Target, a putative pterin-4-alpha-carbinolamine dehydratase from Corynebacterium tapiri: MPPRLRGMTAEDLGAFEEVDGLLVADFETTDFNQGVKFVVAIGEAADKADHHPDVLLAYNSVTVTLKSHDVDAITSRDHRMARTITELHSAL

Starting design, a minibinder of 93 residues: MKNRAFVFGVELGDGRILEVNIVLKSSGKYSFRAFVQDKNGKYVRVKNPKLQEDFKEFMLKIAKSKEDFKKLSDEEIYEAMQFRVERILKLLQ

Here is the predicted structure of the unmutated complex.
């Protein structure tokens, strides 16, 4: 069967940037407790997707780092999680 | 201007999927990465210098030899990928 293009997705990566092979975003929060709520939401989304970021909770920000460790690179799994996390932040 | 990521799936005919990622960066540069996803969903990165060089030449062609790719439209990227699918697969043999 001849190969062909199965599909295309295009993602605005929002606050995420590529830094040294990682997809990284620094999300502003209004206070520490908003950050805690955001981290809980990220955790729930990560478990559902079976794809987990590194998360740093600070006083007024949450820093999220994504990479697919099985291939030591950014993949579509990271792009999808980045979109999900961006949406979760917008909903705070 | 934000980074824009494009993800393409290409069926390999044996149940595996070739995933191609293109990111257009706000700097005007781009990145290109390719992976094979097996029937169980496991990823293997495709590292092939000829594939990288072939794709660079094609991107320069659609950007009319400008090395600033950030203004390429979604449709231009889709068309570029659609045009190159067979070439990409040949290079992966």
């Amino acid at each position: 069967m001849p190969p062909r293009l199965r599909g295309m997705t295009a993602e605005d990566l929002g606050a995420f940037e590529e830094v040294d092979g990682l997809l990284v975003a620094d999300f502003e929060t209004t206070d520490f407790n908003q950050g805690v709520k955001f981290v809980v939401a990220i955790g729930e989304a990560a478990d559902k997707a079976d794809h987990h970021p590194d998360v740093l909770l600070a006083y007024n920000s949450v820093t999220v780092t994504l990479k697919s460790h099985d291939v030591d690179a950014i993949t579509s799994r990271d792009h999808r999680m980045a979109r999900t996390i961006t949406e979760l932040h917008s909903a705070l | 201007m934000k980074n824009r990521a494009f993800v393409f799936g290409v069926e390999l005919g044996d149940g595996r999927i070739l995933e191609v990622n293109i990111v257009l960066k706000s700097s005007g540069k781009y990145s290109f990465r390719a992976f094979v996803q097996d029937k169980n969903g496991k990823y293997v990165r495709v590292k092939n210098p000829k594939l990288q060089e072939d794709f660079k030449e094609f991107m320069l062609k659609i950007a009319k030899s400008k090395e600033d790719f950030k203004k390429l439209s979604d449709e231009e990227i889709y068309e570029a990928m659609q045009f190159r699918v067979e070439r990409i697969l040949k290079l992966l043999q």

The site lay mainly on two stretches of the target. One ran from P2 to E18 and included strand segments at R6 to D12 and E17 to E18, with the strand residue L23 nearby. The other comprised the loop from D70 to T75 and the helical residues S76, R77 and H79.

All structures and outcomes described here were computed by structure prediction, and no binding was measured. Each round was built on and compared with the best design so far, called the baseline. The first baseline was the starting design, which could not be placed on the target with confidence.

## Round 1: position 21

Mutating N to E at position 21, in the binder's second strand, was predicted to weaken binding. The change lengthened the side chain and added a negative charge. Neither design had a reliable placement, so the comparison was uncertain and no contact could explain it. N21 was kept.

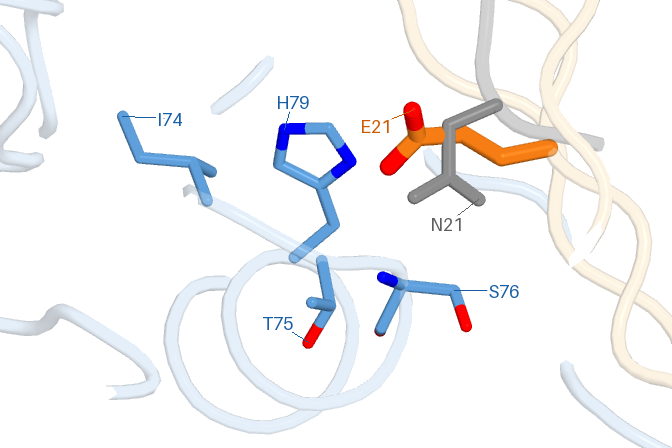
N to E at binder position 21 near target I74, T75, S76 and H79, with the old side chain in gray, the new one in orange and target residues in blue. Dashes in these pictures mark polar contacts in a single prediction; some don't hold up in repeat predictions, and the text doesn't count them.

## Round 2: position 19

With E to Y at position 19, in the same strand, the modelled interaction got weaker. A bulky aromatic ring replaced a flexible acid, but the binder still lacked a dependable pose, leaving the result tentative and its cause unknown. The mutation was dropped.

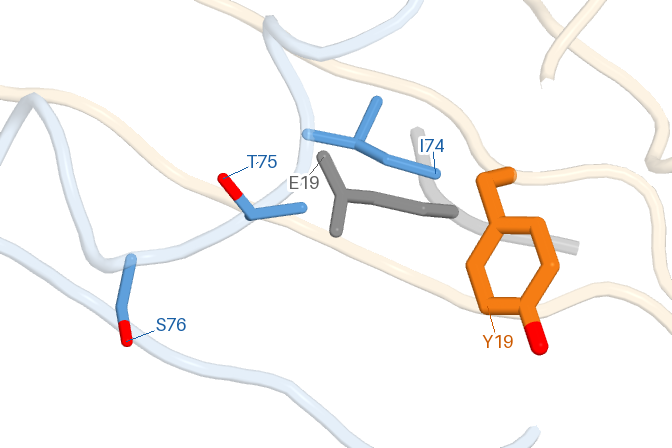
E to Y at binder position 19, shown with target I74, T75 and S76.

## Round 3: position 5

A to L at position 5, in the binder's first strand, was predicted to destabilize the complex. The extra hydrophobic bulk did not settle the binder on the target, so this comparison also carried doubt. The starting design remained the baseline.

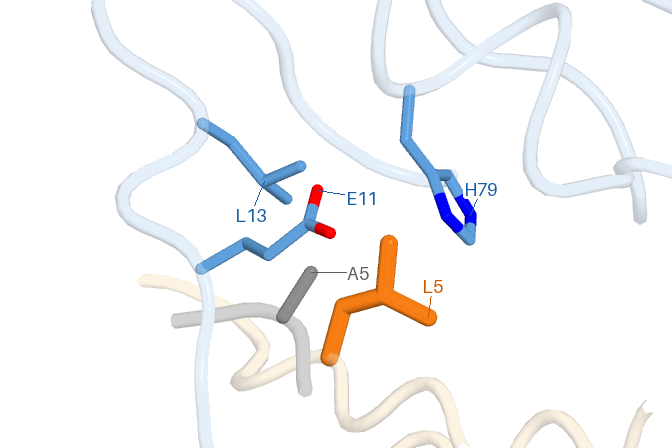
A to L at binder position 5, shown with target E11, L13 and H79.

## Round 4: position 7

Predicted binding was stronger after V to T at position 7, also in the first strand. The binder now adopted a defined pose, in which its T7 formed a backbone-to-backbone hydrogen bond with target T9 and rested against target S76. Threonine retains the branched, strand-favoring shape of valine but exchanges a methyl group for a hydroxyl, which plausibly suited the polar surroundings. This design became the baseline.

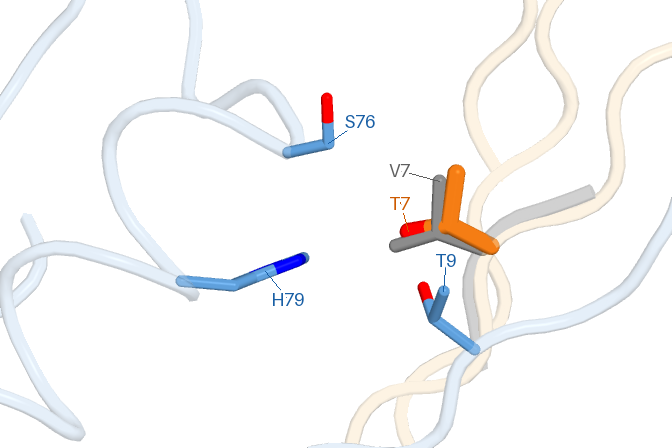
V to T at binder position 7, shown with target T9, S76 and H79.

## Round 5: position 78

Changing Y to F at position 78, in the binder's second helix, was predicted to stabilize the complex. The tyrosine had lain against target M8, and the phenylalanine touched both M8 and target T9. Without the hydroxyl, the ring may have fitted more closely beside the nonpolar methionine. F78 was carried forward.

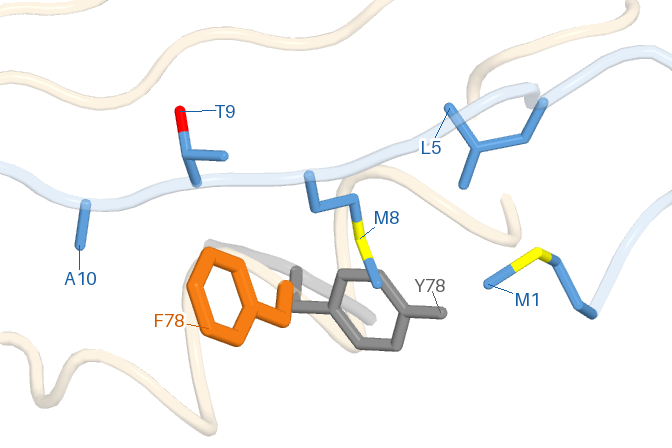
Y to F at binder position 78, shown with target M1, L5, M8, T9 and A10.

## Round 6: position 43

Y to R at position 43, in the binder's fourth strand, made the modelled interaction much weaker. The tyrosine had sat against target T75 and R77 and hydrogen-bonded to target S76, whereas the arginine variant had no reliable pose. Losing the ring and bringing a positive charge near target R77 could both have contributed. Y43 stayed.

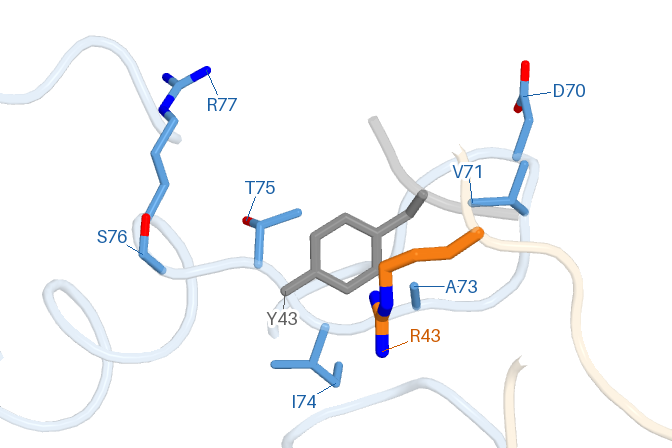
Y to R at binder position 43, shown with target D70, V71 and A73 to R77.

## Round 7: position 11

The variant with E to M at position 11, in the first strand, was predicted to bind far more weakly. Binder E11 had made a backbone hydrogen bond with target R4 and lain against both R4 and target R6. With methionine, the binder could no longer be placed confidently. An acid probably complemented these arginines in a way that a neutral chain could not, although no salt bridge had been identified. The baseline was unchanged.

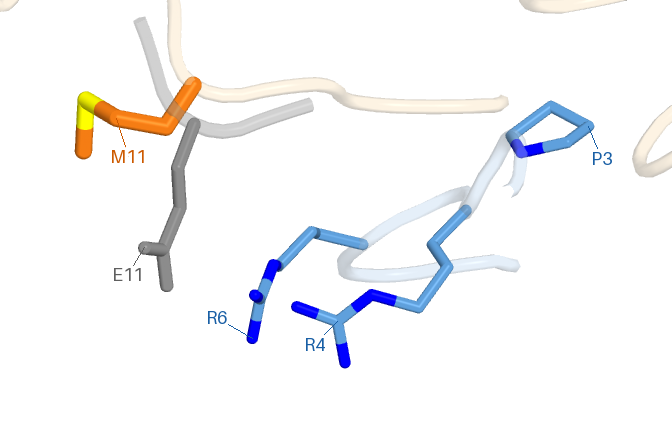
E to M at binder position 11, shown with target P3, R4 and R6.

## Round 8: position 35

F to K at position 35, in the binder's third strand, was predicted to destabilize the complex severely. The phenylalanine had covered target V71, A73 and T75, a largely nonpolar patch of loop. Lysine offered a narrow, charged side chain in place of a broad hydrophobic face, a likely reason that the defined pose was lost. F35 was retained.

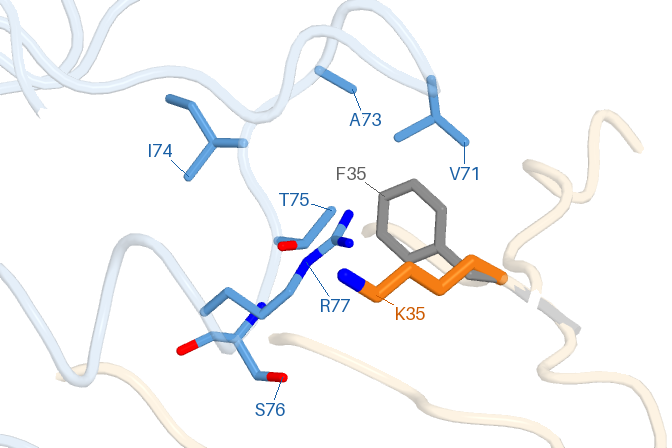
F to K at binder position 35, with the variant overlaid on the earlier design's pose beside target V71 and A73 to R77.

## Round 9: position 7

Predicted binding was much weaker after T to V at position 7, which restored the starting residue. Valine kept the backbone hydrogen bond to target T9 and the contact with target S76, so the contacts did not explain the difference. Since the two residues are nearly the same shape, the result pointed to the hydroxyl as the useful feature. T7 remained.

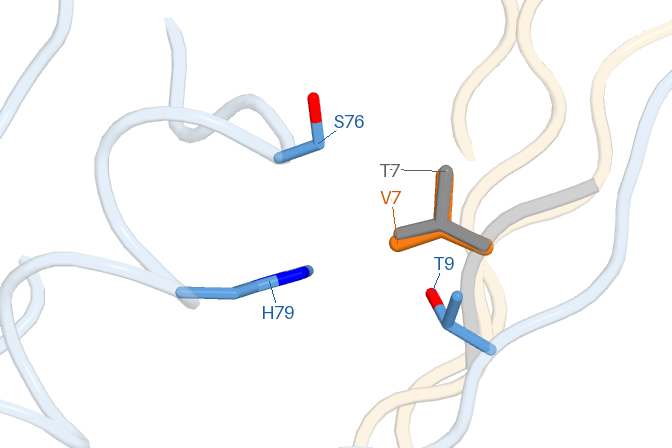
T to V at binder position 7, shown with target T9, S76 and H79.

## Round 10: position 7

With T to L at position 7, the modelled interaction became far weaker. The threonine's contacts with target T9 and S76 gave way to an uncertain placement. Leucine is larger and, like valine, has no hydroxyl, so the variants together suggested a preference for a small polar side chain. The mutation was discarded.

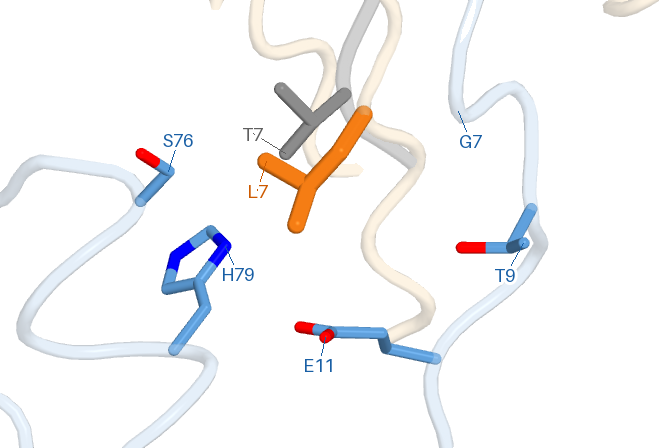
T to L at binder position 7, shown with target G7, T9, E11, S76 and H79.

## Round 11: position 21

N to R at position 21 was predicted to weaken binding greatly. In the baseline, binder N21 rested against target H79, while the arginine variant had no dependable pose. Like the glutamate tried earlier, arginine is longer than asparagine and charged, and the space beside the histidine may have suited neither. N21 was kept.

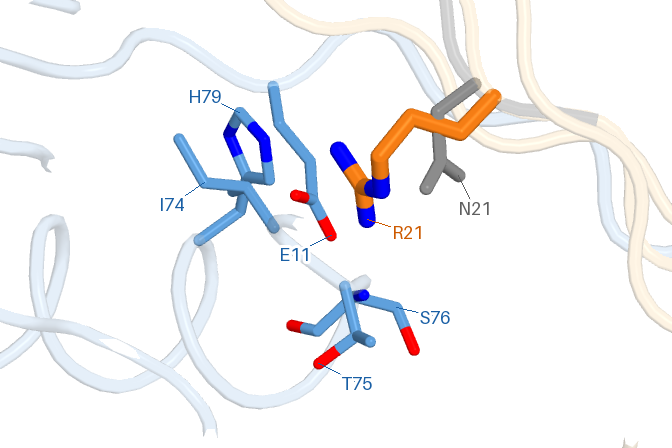
N to R at binder position 21, shown with target E11, I74, T75, S76 and H79.

## Round 12: position 10

The design with V to I at position 10, in the first strand, was predicted to bind more tightly. Both residues only grazed target R4 and L5, so direct contacts did not account for the gain. The added carbon may have improved packing within the binder. I10 entered the baseline.

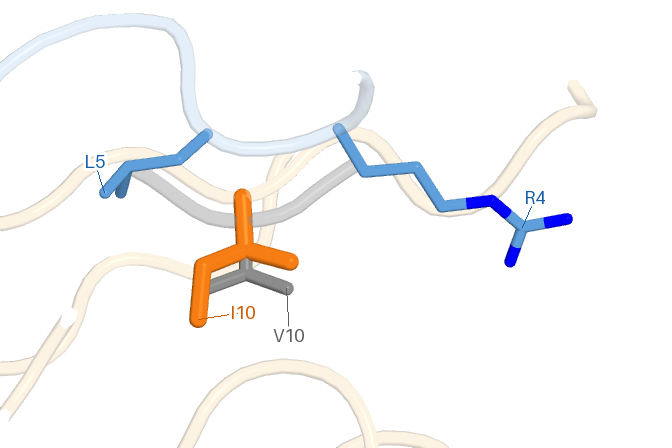
V to I at binder position 10, shown with target R4 and L5.

## Round 13: position 8

F to Y at position 8, in the first strand, was predicted to destabilize the complex markedly. Either ring lay against target L5 and M8, but contacts elsewhere disappeared. Binder G9 lost its backbone hydrogen bond to target G7, and binder E19 lost both its packing against target S76 and its hydrogen bond to that residue's backbone. A hydroxyl in this hydrophobic spot may have shifted the binder enough to disturb them. F8 stayed.

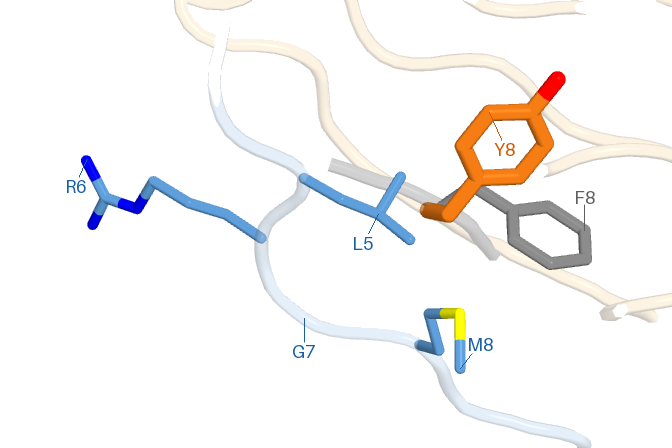
F to Y at binder position 8, shown with target L5, R6, G7 and M8.

## Round 14: positions 2 and 5

K to L at position 2 and A to V at position 5 together made predicted binding much weaker. In the binder's opening loop, K2 had touched target G14, whereas leucine found no steady partner. Binder V5 kept the alanine's backbone hydrogen bond to target E11 and its contacts with target L13 and H79, and also pressed against E11. Elsewhere, binder N3 lost a hydrogen bond to target E17, and binder T7 and E19 no longer packed against target S76.

Crowding at position 5 would fit the tentative result for leucine in round 3, but the effects of the two mutations could not be separated. Neither was kept.

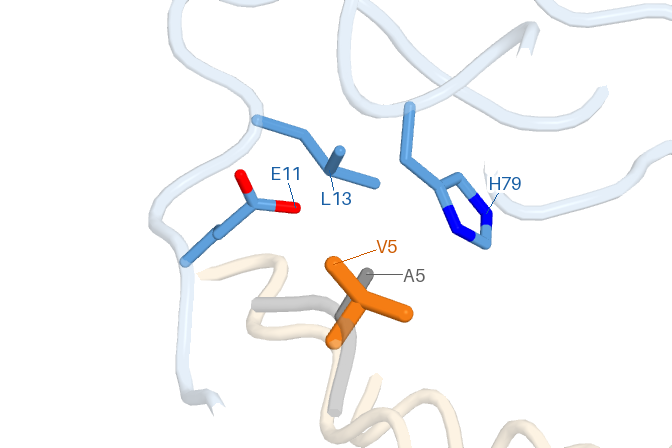
A to V at binder position 5, shown with target E11, L13 and H79.

## Round 15: positions 23 and 35

The combination of V to Q at position 23 and F to M at position 35 was predicted to bind far more weakly. In the second strand, binder V23 had only brushed target L13, E18 and H79, and glutamine made firmer contact with L13. Binder M35, however, merely skimmed target I74 and T75, where the ring had covered V71, A73 and T75. Binder Y43 gained a contact with target V71, while binder K2 and R45 lost theirs with target G14 and A73, respectively.

Removal of the ring was a plausible cause, in line with round 8, although the polar glutamine may also have mattered. Both mutations were dropped.

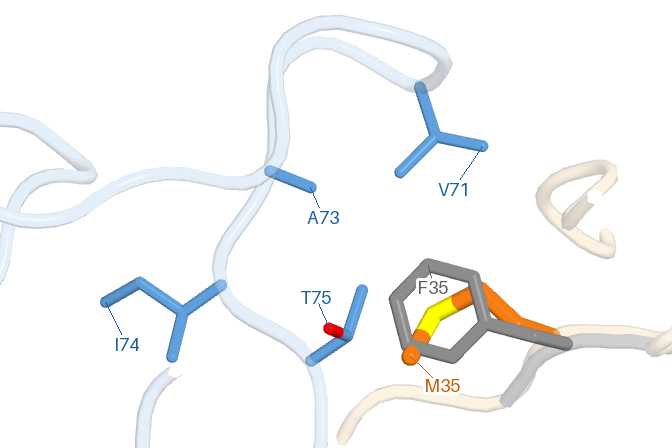
F to M at binder position 35, shown with target V71, A73, I74 and T75.

## Round 16: positions 1 and 23

With M to S at position 1 and V to I at position 23, the modelled interaction got stronger. Neither residue at the binder's first position engaged the target steadily. Binder I23 nestled against target L13 and I74, replacing the valine's glancing contacts, and binder T7 gained a hydrogen bond to target H79. These changes came despite the loss of binder N3's hydrogen bond to target E17, binder E11's packing against target R4, and binder K25's salt bridge with target E18.

Better filling of a hydrophobic gap was a reasonable interpretation, but neither mutation was tested alone. Both were carried forward.

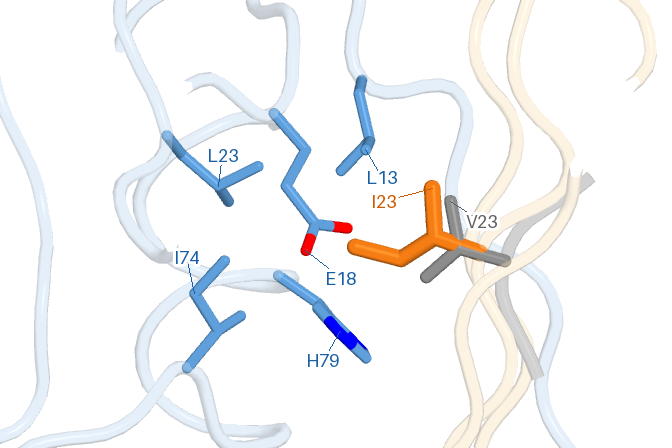
V to I at binder position 23, shown with target L13, E18, L23, I74 and H79.

## Round 17: position 21

N to M at position 21 was predicted to destabilize the complex strongly. Methionine reached target T75 and S76 as well as H79, the asparagine's partner, and binder I23 also came to touch H79. In exchange, binder T7 lost its hydrogen bond to H79, binder E19 its packing against S76, and binder I23 its contact with target L13. Acidic, basic and neutral replacements had all fared worse than asparagine, suggesting that their greater length was the shared problem. N21 was retained.

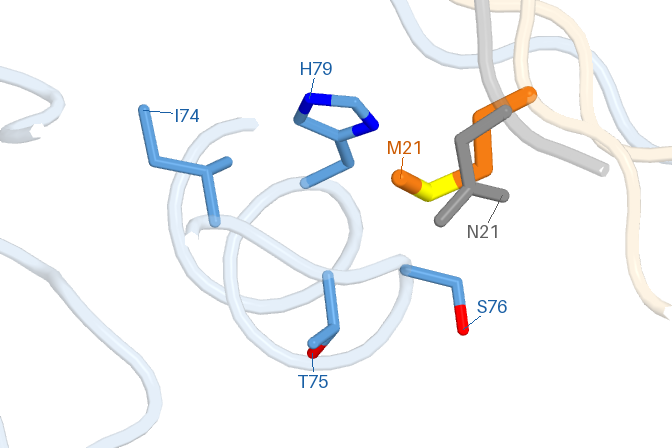
N to M at binder position 21, shown with target I74, T75, S76 and H79.

## The resulting design

The best design overall came from round 16: SKNRAFTFGIELGDGRILEVNIILKSSGKYSFRAFVQDKNGKYVRVKNPKLQEDFKEFMLKIAKSKEDFKKLSDEEIFEAMQFRVERILKLLQ

It differed from the start by S1, T7, I10, I23 and F78. It had a confidently modelled interface and was predicted to bind far more tightly than the starting design.

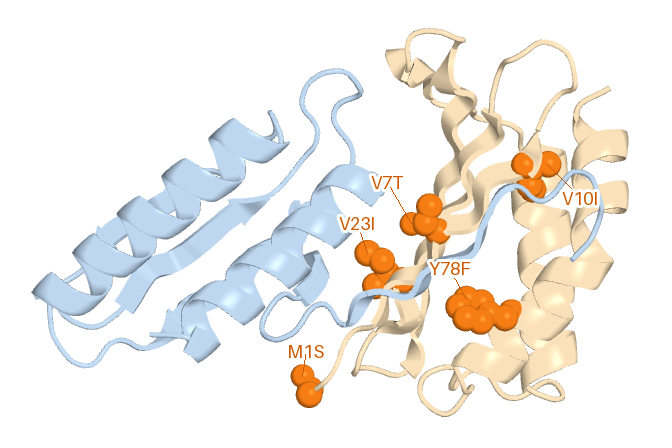
The whole final complex, with the target in pale blue, the binder in pale orange and side chains that differ from the start as orange spheres.

## What the predictions favored

The predictions favored a binder strand paired along the target's backbone, with binder positions 5, 7, 9 and 11 hydrogen-bonding to target E11, T9, G7, R6 and R4. Around target S76 and H79, they preferred compact polar side chains, namely T7 and N21, with the binder's E19 also hydrogen-bonding to S76. An acid was favored at binder position 11, beside target R4 and R6.

Aromatic residues supported both sides of this pairing. Binder F8 and F78 lay against target M8 and its neighbors, and both were preferred to tyrosine. Binder F35 covered target V71, A73 and T75, while Y43 combined ring packing with a hydrogen bond to target S76. Isoleucine was favored at binder position 10 for unclear reasons and, less certainly, at position 23 between target L13 and I74.

The changes to avoid, according to the predictions, were nonpolar replacements at binder positions 7 and 11, longer side chains at 21, a ring hydroxyl at 8 or 78, positive charges in place of the rings at 35 and 43, and probably added bulk at 5.